The target is phage major tail protein 2 from Planctomycetota.

Target sequence: MSGNPVIGKDCVLASFPISGWASPVYSTVENAKNVSQPGVTKNMISLMARSSGGWDLKGAGFKSMDLQFGYLYETEDTVLAMLRDSYVNDTIIGFAVLDGPSDGVHPEGTDAGDAYDVEGWKFAGMVSEFPTGEELEEGKTYDIKVDAARYKLSGTLLLPTWVTIAGTVDAGE

Starting nanobody: QVQLVESGGGLVQAGGSLRLSCAASGSSLSENLVGWYRQAPGKQRELVAAILFDGNIYYADSVKGRFTLSRDNAKNTVYLQMNSLKPEDTAVYYCNVGSLKNYWGQGTQVTVSS

The predicted pose of the binder on its target:
Amino acid sequence: MSGNPVIGKDCVLASFPISGWASPVYSTVENAKNVSQPGVTKNMISLMARSSGGWDLKGAGFKSMDLQFGYLYETEDTVLAMLRDSYVNDTIIGFAVLDGPSDGVHPEGTDAGDAYDVEGWKFAGMVSEFPTGEELEEGKTYDIKVDAARYKLSGTLLLPTWVTIAGTVDAGE
Amino acid sequence: QVQLVESGGGLVQAGGSLRLSCAASGSSLSENLVGWYRQAPGKQRELVAAILFDGNIYYADSVKGRFTLSRDNAKNTVYLQMNSLKPEDTAVYYCNVGSLKNYWGQGTQVTVSS
């Protein structure tokens, strides 16, 4: 393998209105930097008993998901306003972290056999860390954290879901 | 192909009103973050108002209480009602649909004379 770092193949972060969960229209978060698949952690529960022979033997607990990314500040924009609103007002946003273009359309000139189906996590998210109390400076990247949040849409609890978007090639129109 | 058509700009005296329109084709405004920006000569483009996914509307502090943003989904059009205009509101106004970088309207000039 070459020594090329994987960082240059960051995922694409997309957002969508949570009401469109079933068939999202993804909007790329263009100023997001250093996006990777969200962290998924299973909390293990200690099942301590005298019969465990002094070992802390574990059982399964709850799963959690979080996403951290840098946001390149150029000026106040609709995406940054959306992220701030989620932090301040606890608004639930649909997020997707995708390994390719958010509409599945690969660049013009891509061979059909290389137009892979785009995959990644979709989840109901709430911004849990946002740069507050400071003046934002043009050209700087600020850390934003999103946690998978509890949300019901029409009575159904939305869970983090692996999605696939059919890959096609841009016809150049 | 996304096209944005801004209209409603013009010359008005301080204290007056204007209503800007942004009509879109090729993309549904109801499924996008939609906002108005303005750029005065020699200044950076700034966000004036935006309709967010939860239906909340962001307003810049400089226009809060004077400007009202609304959307008519049937006409795929967003309106910016600008009341109590000040000379400081003089700028080219742009609407944006979807991502920041790709789908700007042509802009409409608003000039507020004292």

All structures here are computed, and the effect of each substitution is inferred from the predicted interface rather than measured.

## Design 1: L52R

Q: Is L52R positive, negative or neutral for predicted affinity?

A: Strongly negative, most likely. The binder's L52, in CDR2, rests against target A81, M82 and D85. With arginine there, no reliable binding arrangement emerges. Although arginine could pair with the aspartate, its long, charged side chain probably suits the nonpolar alanine and methionine poorly.

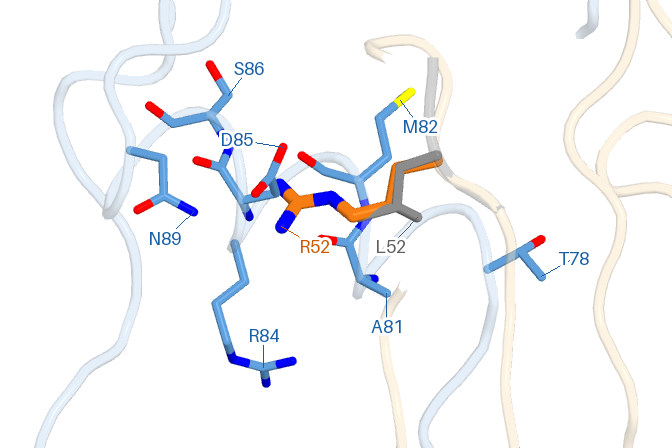
L52R overlaid on the starting pose near target A81, M82 and D85, with the old side chain gray, the new one orange and target residues blue. Only one of the repeated predictions is pictured each time, with dashes for its possible hydrogen bonds; the description keeps to bonds found in a majority of the models.

## Design 2: D54Y

Q: Would D54Y be expected to disrupt binding?

A: No, it is predicted to enhance binding. In CDR2, D54 hydrogen-bonds to target T91 but sits close to another negative charge, target D85. Tyrosine lies against target T91 and I92 and hydrogen-bonds to the I92 backbone. Charge relief and the new contacts may both help, despite lost packing elsewhere on target V79 and S15. D54Y joins the parent sequence, the running best on which each design is built.

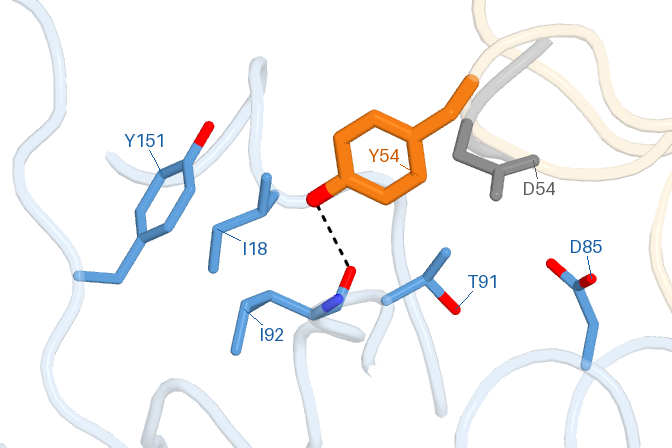
D54Y beside target D85, T91 and I92.

## Design 3: N56E

Q: Does N56E tend to improve or spoil modelled binding?

A: It is predicted to spoil it badly. N56, in CDR2, touches target D85 and hydrogen-bonds to it, whereas the variant cannot be placed with confidence. Glutamate replaces a neutral hydrogen-bond donor with a negative charge, which the aspartate would likely repel.

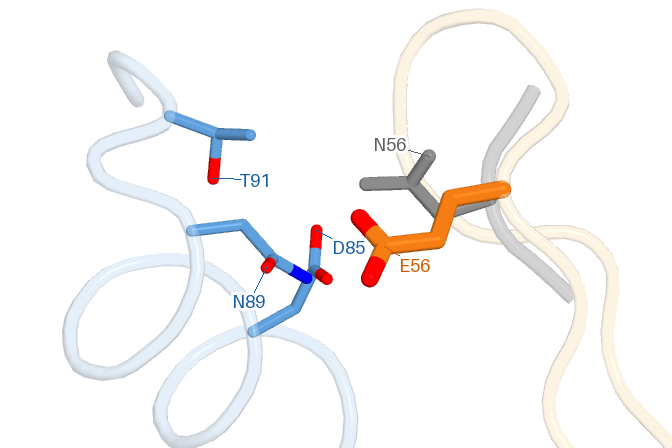
N56E overlaid on the parent's pose near target D85, N89 and T91.

## Design 4: G35Y

Q: Should G35Y be considered a predicted gain-of-binding variant?

A: No, computed binding falls sharply. G35, in CDR1, only grazes target T78, and the tyrosine variant yields no dependable complex. Glycine may leave space that the target needs in order to approach, which a large ring would fill.

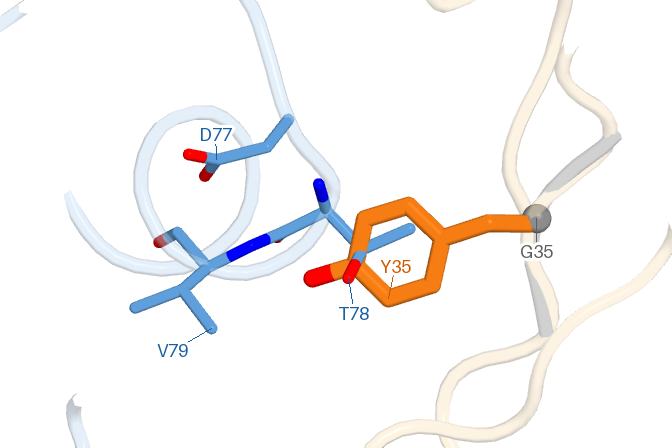
G35Y overlaid on the parent's pose near target D77, T78 and V79.

## Design 5: N56L

Q: How does N56L change predicted binding?

A: It severely erodes predicted binding, leaving no trustworthy pose. Leucine is close to asparagine in size and uncharged, but cannot hydrogen-bond to target D85. Taken with N56E, this suggests that the CDR2 position needs a hydrogen-bond donor, and that avoiding negative charge is not enough.

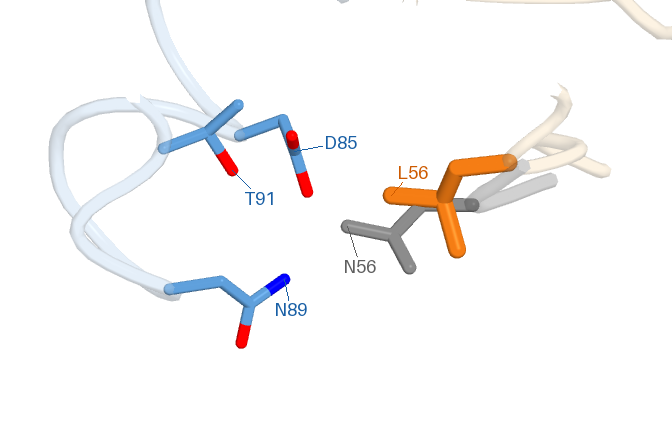
N56L beside target D85, N89 and T91.

## Design 6: E31I+L33I+Y54H+S99N

Q: How does E31I+L33I+Y54H+S99N rate for predicted affinity: positive, negative or neutral?

A: Negative, most likely. In CDR1, I31 gives up glutamate's hydrogen bond to target S19 and just brushes P17, while I33 keeps leucine's contacts with target T78 and M82. H54 retains the bond to the target's I92 backbone and the packing on T91, but not that on I92. In CDR3, N99 loses serine's hydrogen bond to the target's T28 backbone and most of its contact with V79. These losses may add up, but their shares cannot be separated.

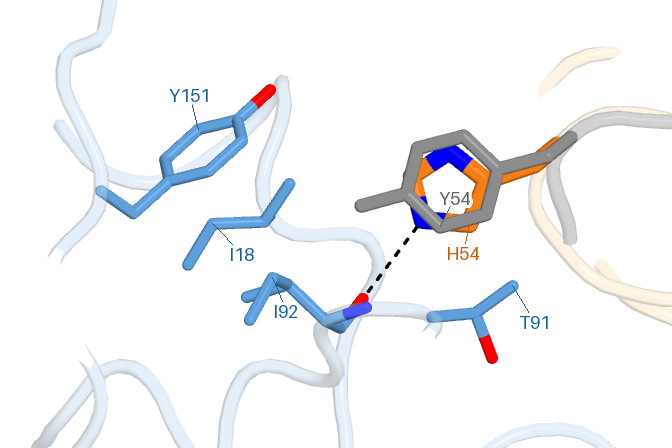
Y54H beside target T91 and I92.

## Design 7: E31L+N56L+Y58N+S99D

Q: Would E31L+N56L+Y58N+S99D disrupt modelled binding?

A: Yes, it is predicted to be heavily disrupted, and no clear docking arrangement remains. The substitutions replace the residues that hydrogen-bond to target S19, D85 and T28, along with the CDR2 tyrosine lying against target E76 and A81. N56L is very damaging alone, so this says little about the other three.

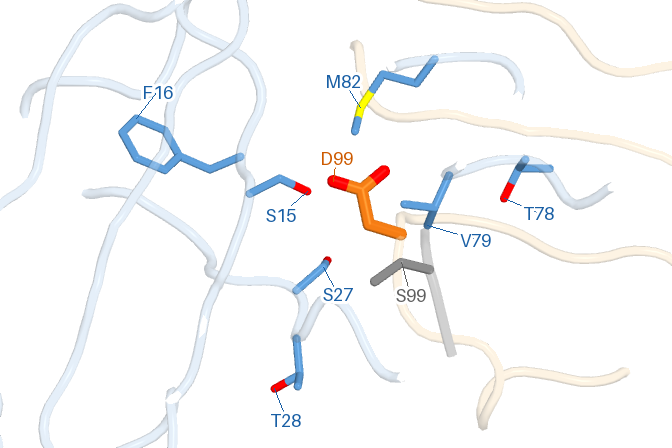
S99D overlaid on the parent's pose near target S27, T28 and V79.

## Design 8: E31M+V34M+N56G+S99Y

Q: Could you tell me whether E31M+V34M+N56G+S99Y tends to improve or spoil computed binding?

A: It is expected to spoil it severely, and the binder finds no convincing position. Glycine removes the amide that bonds to target D85, and M31 cannot replace the bond to target S19. Larger side chains also arrive at CDR1 position 34, which skims target T78, and at position 99, against target V79. Lost hydrogen bonds and crowding are both plausible causes.

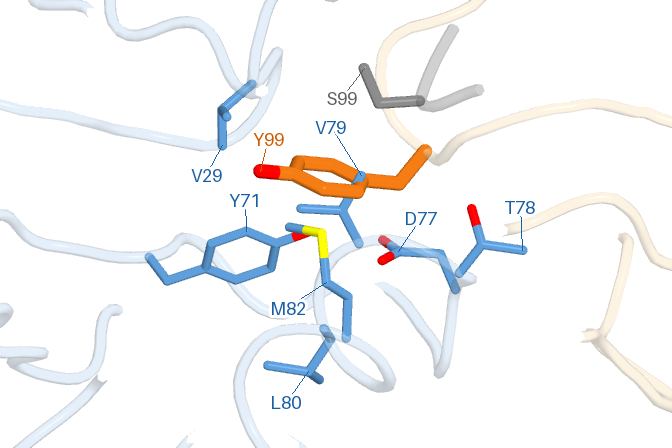
S99Y overlaid on the parent's pose near target T78, V79 and M82.

## Design 9: L33I+L52M+Y54F+K101R

Q: Does L33I+L52M+Y54F+K101R count as a predicted gain of binding?

A: No, it brings a large predicted loss. In the parent sequence, L33 and L52 cover the target helix from T78 to D85, Y54 bonds to the target's I92 backbone, and K101 in CDR3 has no stable partner. The variant's placement is too uncertain to show what changes. Phenylalanine lacks tyrosine's hydroxyl and both leucine replacements alter shape, so even conservative substitutions may upset the fit together.

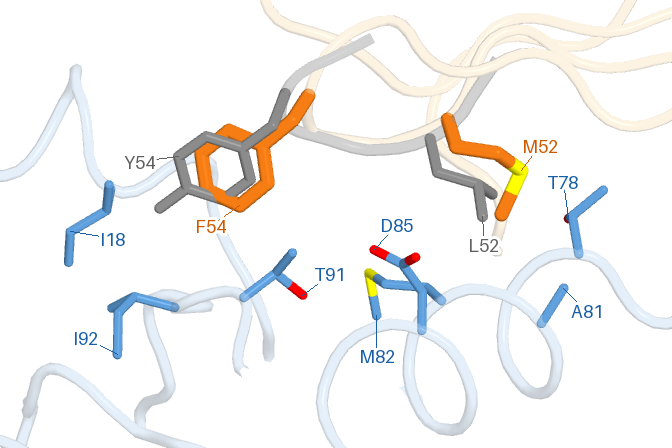
Y54F+L52M beside target A81, M82, D85, T91 and I92.

## Design 10: F53D

Q: Briefly, what does F53D do to modelled binding?

A: It greatly weakens predicted binding. The ring of F53, in CDR2, sits in a hydrophobic patch formed by target F16, P17, M82 and I93. Aspartate gives no reliable complex, probably because a small, charged side chain cannot cover that surface and is costly to bury.

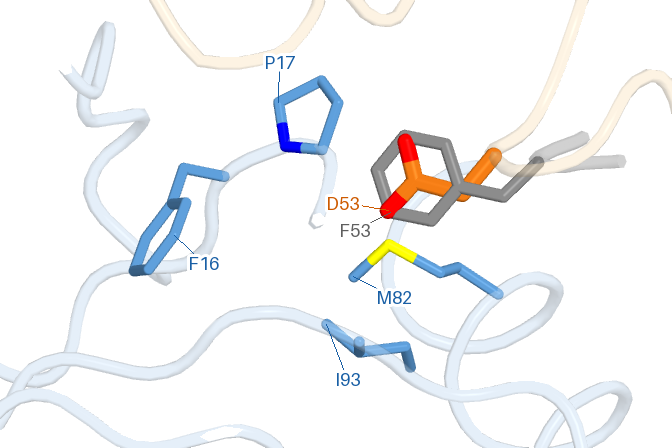
F53D beside target F16, P17, M82 and I93.

## Design 11: L52Y

Q: Would you rate L52Y as positive, negative or neutral for computed affinity?

A: Very negative, by the prediction. L52 contacts target A81 and D85 in the parent sequence, and tyrosine leaves the pose unresolved. Its bulk, its polar hydroxyl or both may be hard to accommodate against the helix.

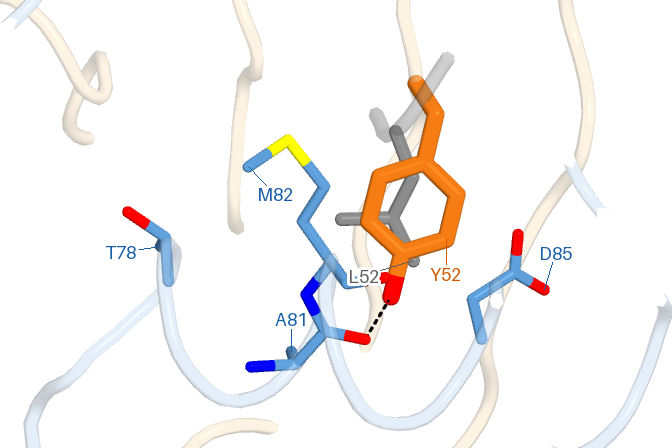
L52Y beside target A81, M82 and D85.

## Design 12: E31Y

Q: Is E31Y expected to disrupt binding?

A: Yes, predicted binding suffers greatly. This CDR1 position trades its hydrogen bond to target S19 for ring packing on target P17. The polar contact may be the more useful one, but the contacts do not explain the size of the drop: design 6 loses the same bond and suffers less.

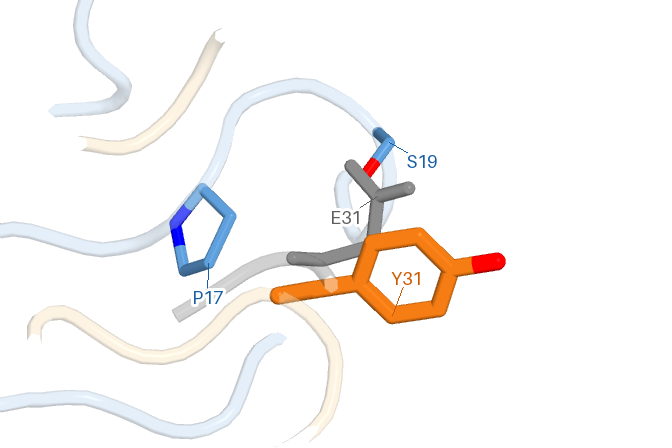
E31Y beside target P17 and S19.

## Design 13: N32M+F53L+Y54I+K101T

Q: Does N32M+F53L+Y54I+K101T tend to help or harm predicted binding?

A: It does considerable harm in the prediction. L53 still reaches target P17 and M82 but loses F16 and I93, while I54 keeps none of tyrosine's hold on target T91 and I92. In CDR1, M32 loses a faint contact with target P17, and T101 only grazes target E30. Losing the two CDR2 rings is a plausible cause, though neither substitution is tested alone.

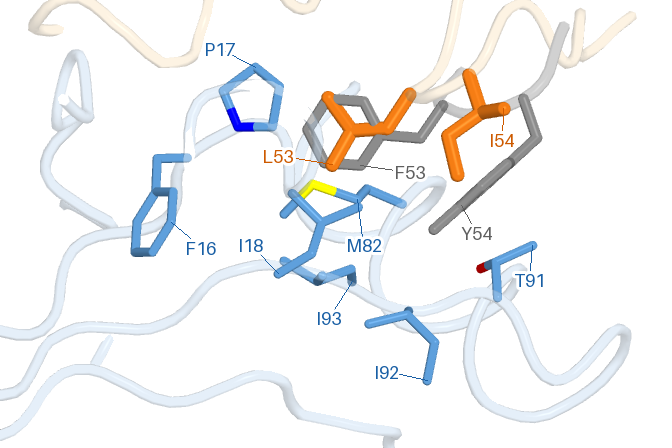
F53L+Y54I beside target F16, P17, M82, T91, I92 and I93.

## Design 14: E31T+L52R+F53V+S99N

Q: Should we expect E31T+L52R+F53V+S99N to gain binding?

A: No, modelled binding drops steeply, with no credible pose. The design includes L52R, already very unfavorable alone. It also shrinks the side chain in the target's hydrophobic patch and alters the residues bonded to target S19 and T28, any of which could add to the damage.

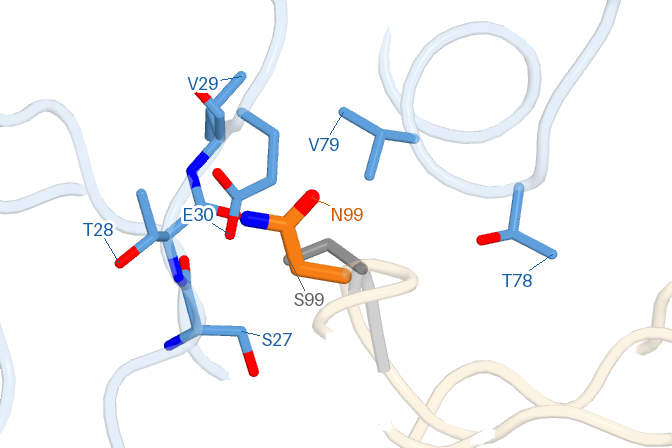
S99N overlaid on the parent's pose near target S27, T28 and V79.

## Design 15: G98P

Q: In short, how does G98P change computed binding?

A: It boosts predicted binding. In CDR3, the backbone of G98 hydrogen-bonds to target T78. Proline's backbone bonds to target S27 instead, and its ring rests on target T78 and V79. Framework residues Y37 and L47 stop packing on target T78, but Y37 gains a hydrogen bond to it, and L52 regains target M82. Proline may help by adding nonpolar surface and stiffening the loop. G98P joins the parent sequence.

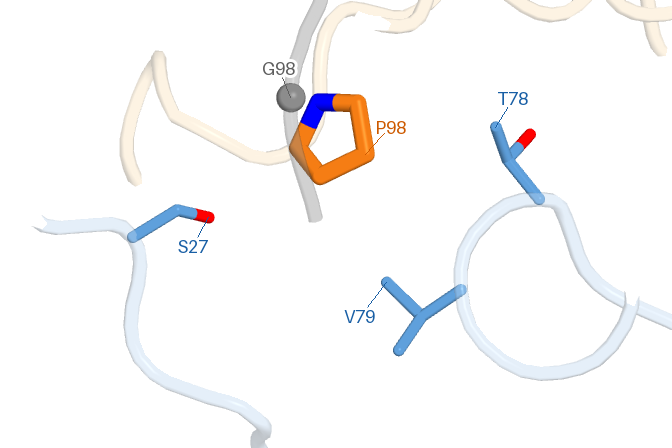
G98P beside target S27, T78 and V79.

## Design 16: L52F+F53Y+Y54S+K101R

Q: Is L52F+F53Y+Y54S+K101R positive, negative or neutral for predicted affinity?

A: Positive, most likely. F52 keeps leucine's contacts with target A81, M82 and D85. Y53 holds the whole hydrophobic patch and adds packing and a hydrogen bond to target S15. S54 touches target T91 but gives up I92, and R101 just brushes target T28. Elsewhere, the binder's L33, L47 and S99 gain packing, while Y58 loses its contacts and P98 its hydrogen bond.

The bond to target S15 is an appealing explanation, but no substitution can be credited alone. That phenylalanine fits at position 52 hints that tyrosine's hydroxyl is the trouble in design 11, although the surrounding sequence differs. All four substitutions enter the parent sequence.

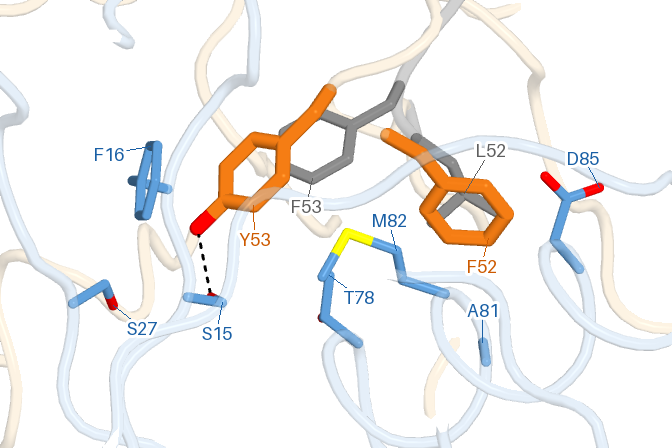
F53Y+L52F beside target S15, F16, A81, M82 and D85.

## Design 17: E31R+G35R+P98V+R101I

Q: Would E31R+G35R+P98V+R101I disrupt predicted binding?

A: Yes, the predicted disruption is severe, and no well-defined complex emerges. E31R reverses the charge of the residue bonded to target S19, and P98V removes the ring resting on target V79. G35R adds bulk near target T78, echoing G35Y, while R101I alters only a marginal contact. Their effects cannot be separated, and the parent sequence stands.

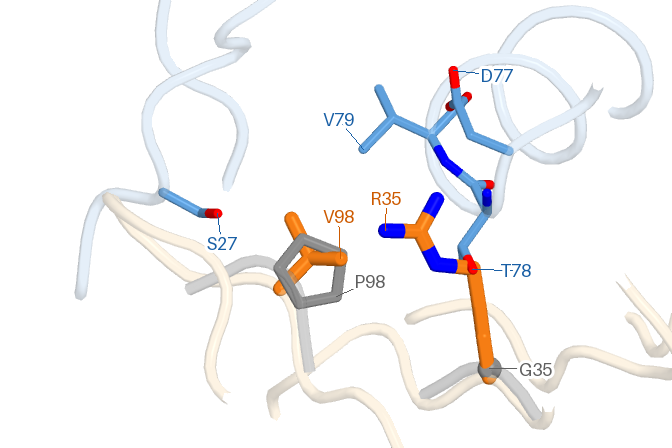
G35R+P98V overlaid on the parent's pose near target S27, D77, T78 and V79.

## What the predictions favor

The best overall is design 16, which carries L52F+F53Y+D54S+G98P+K101R relative to the start. It is predicted to bind far better than the starting nanobody, with a confidently modelled interface.

Final sequence: QVQLVESGGGLVQAGGSLRLSCAASGSSLSENLVGWYRQAPGKQRELVAAIFYSGNIYYADSVKGRFTLSRDNAKNTVYLQMNSLKPEDTAVYYCNVPSLRNYWGQGTQVTVSS

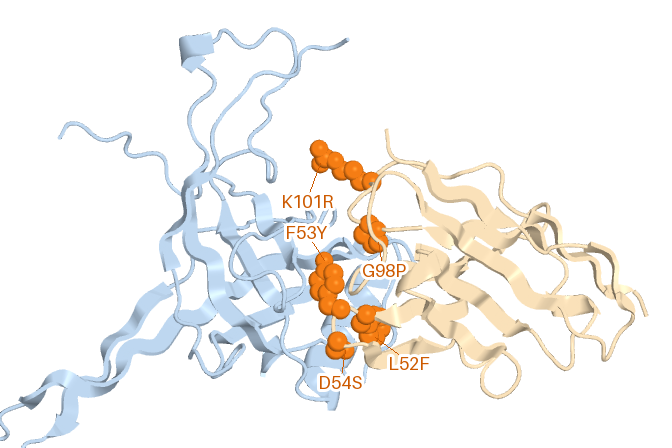
The final complex, with the target pale blue, the binder pale orange and side chains that differ from the start as orange spheres.

The predictions favor a binder whose CDR2 covers the target helix from T78 to D85 and the hydrophobic patch beside it. That means leucine or phenylalanine at binder position 52, an aromatic ring at 53, where tyrosine also reaches target S15, and asparagine at 56 to hydrogen-bond with target D85. Position 54 appears to prefer an uncharged residue: tyrosine beats aspartate, and serine works in the final combination.

Around this core, the favored binder keeps glutamate at 31 for target S19, glycine at 35, proline at 98 against target V79, and serine at 99 beside target S27. Its L33 and framework residues Y37 and L47 complete the surface around target T78.

The predictions argue against acidic residues at binder positions 53, 54 and 56, leucine at 56, arginine or tyrosine at 52, tyrosine at 31, and bulky side chains at 35.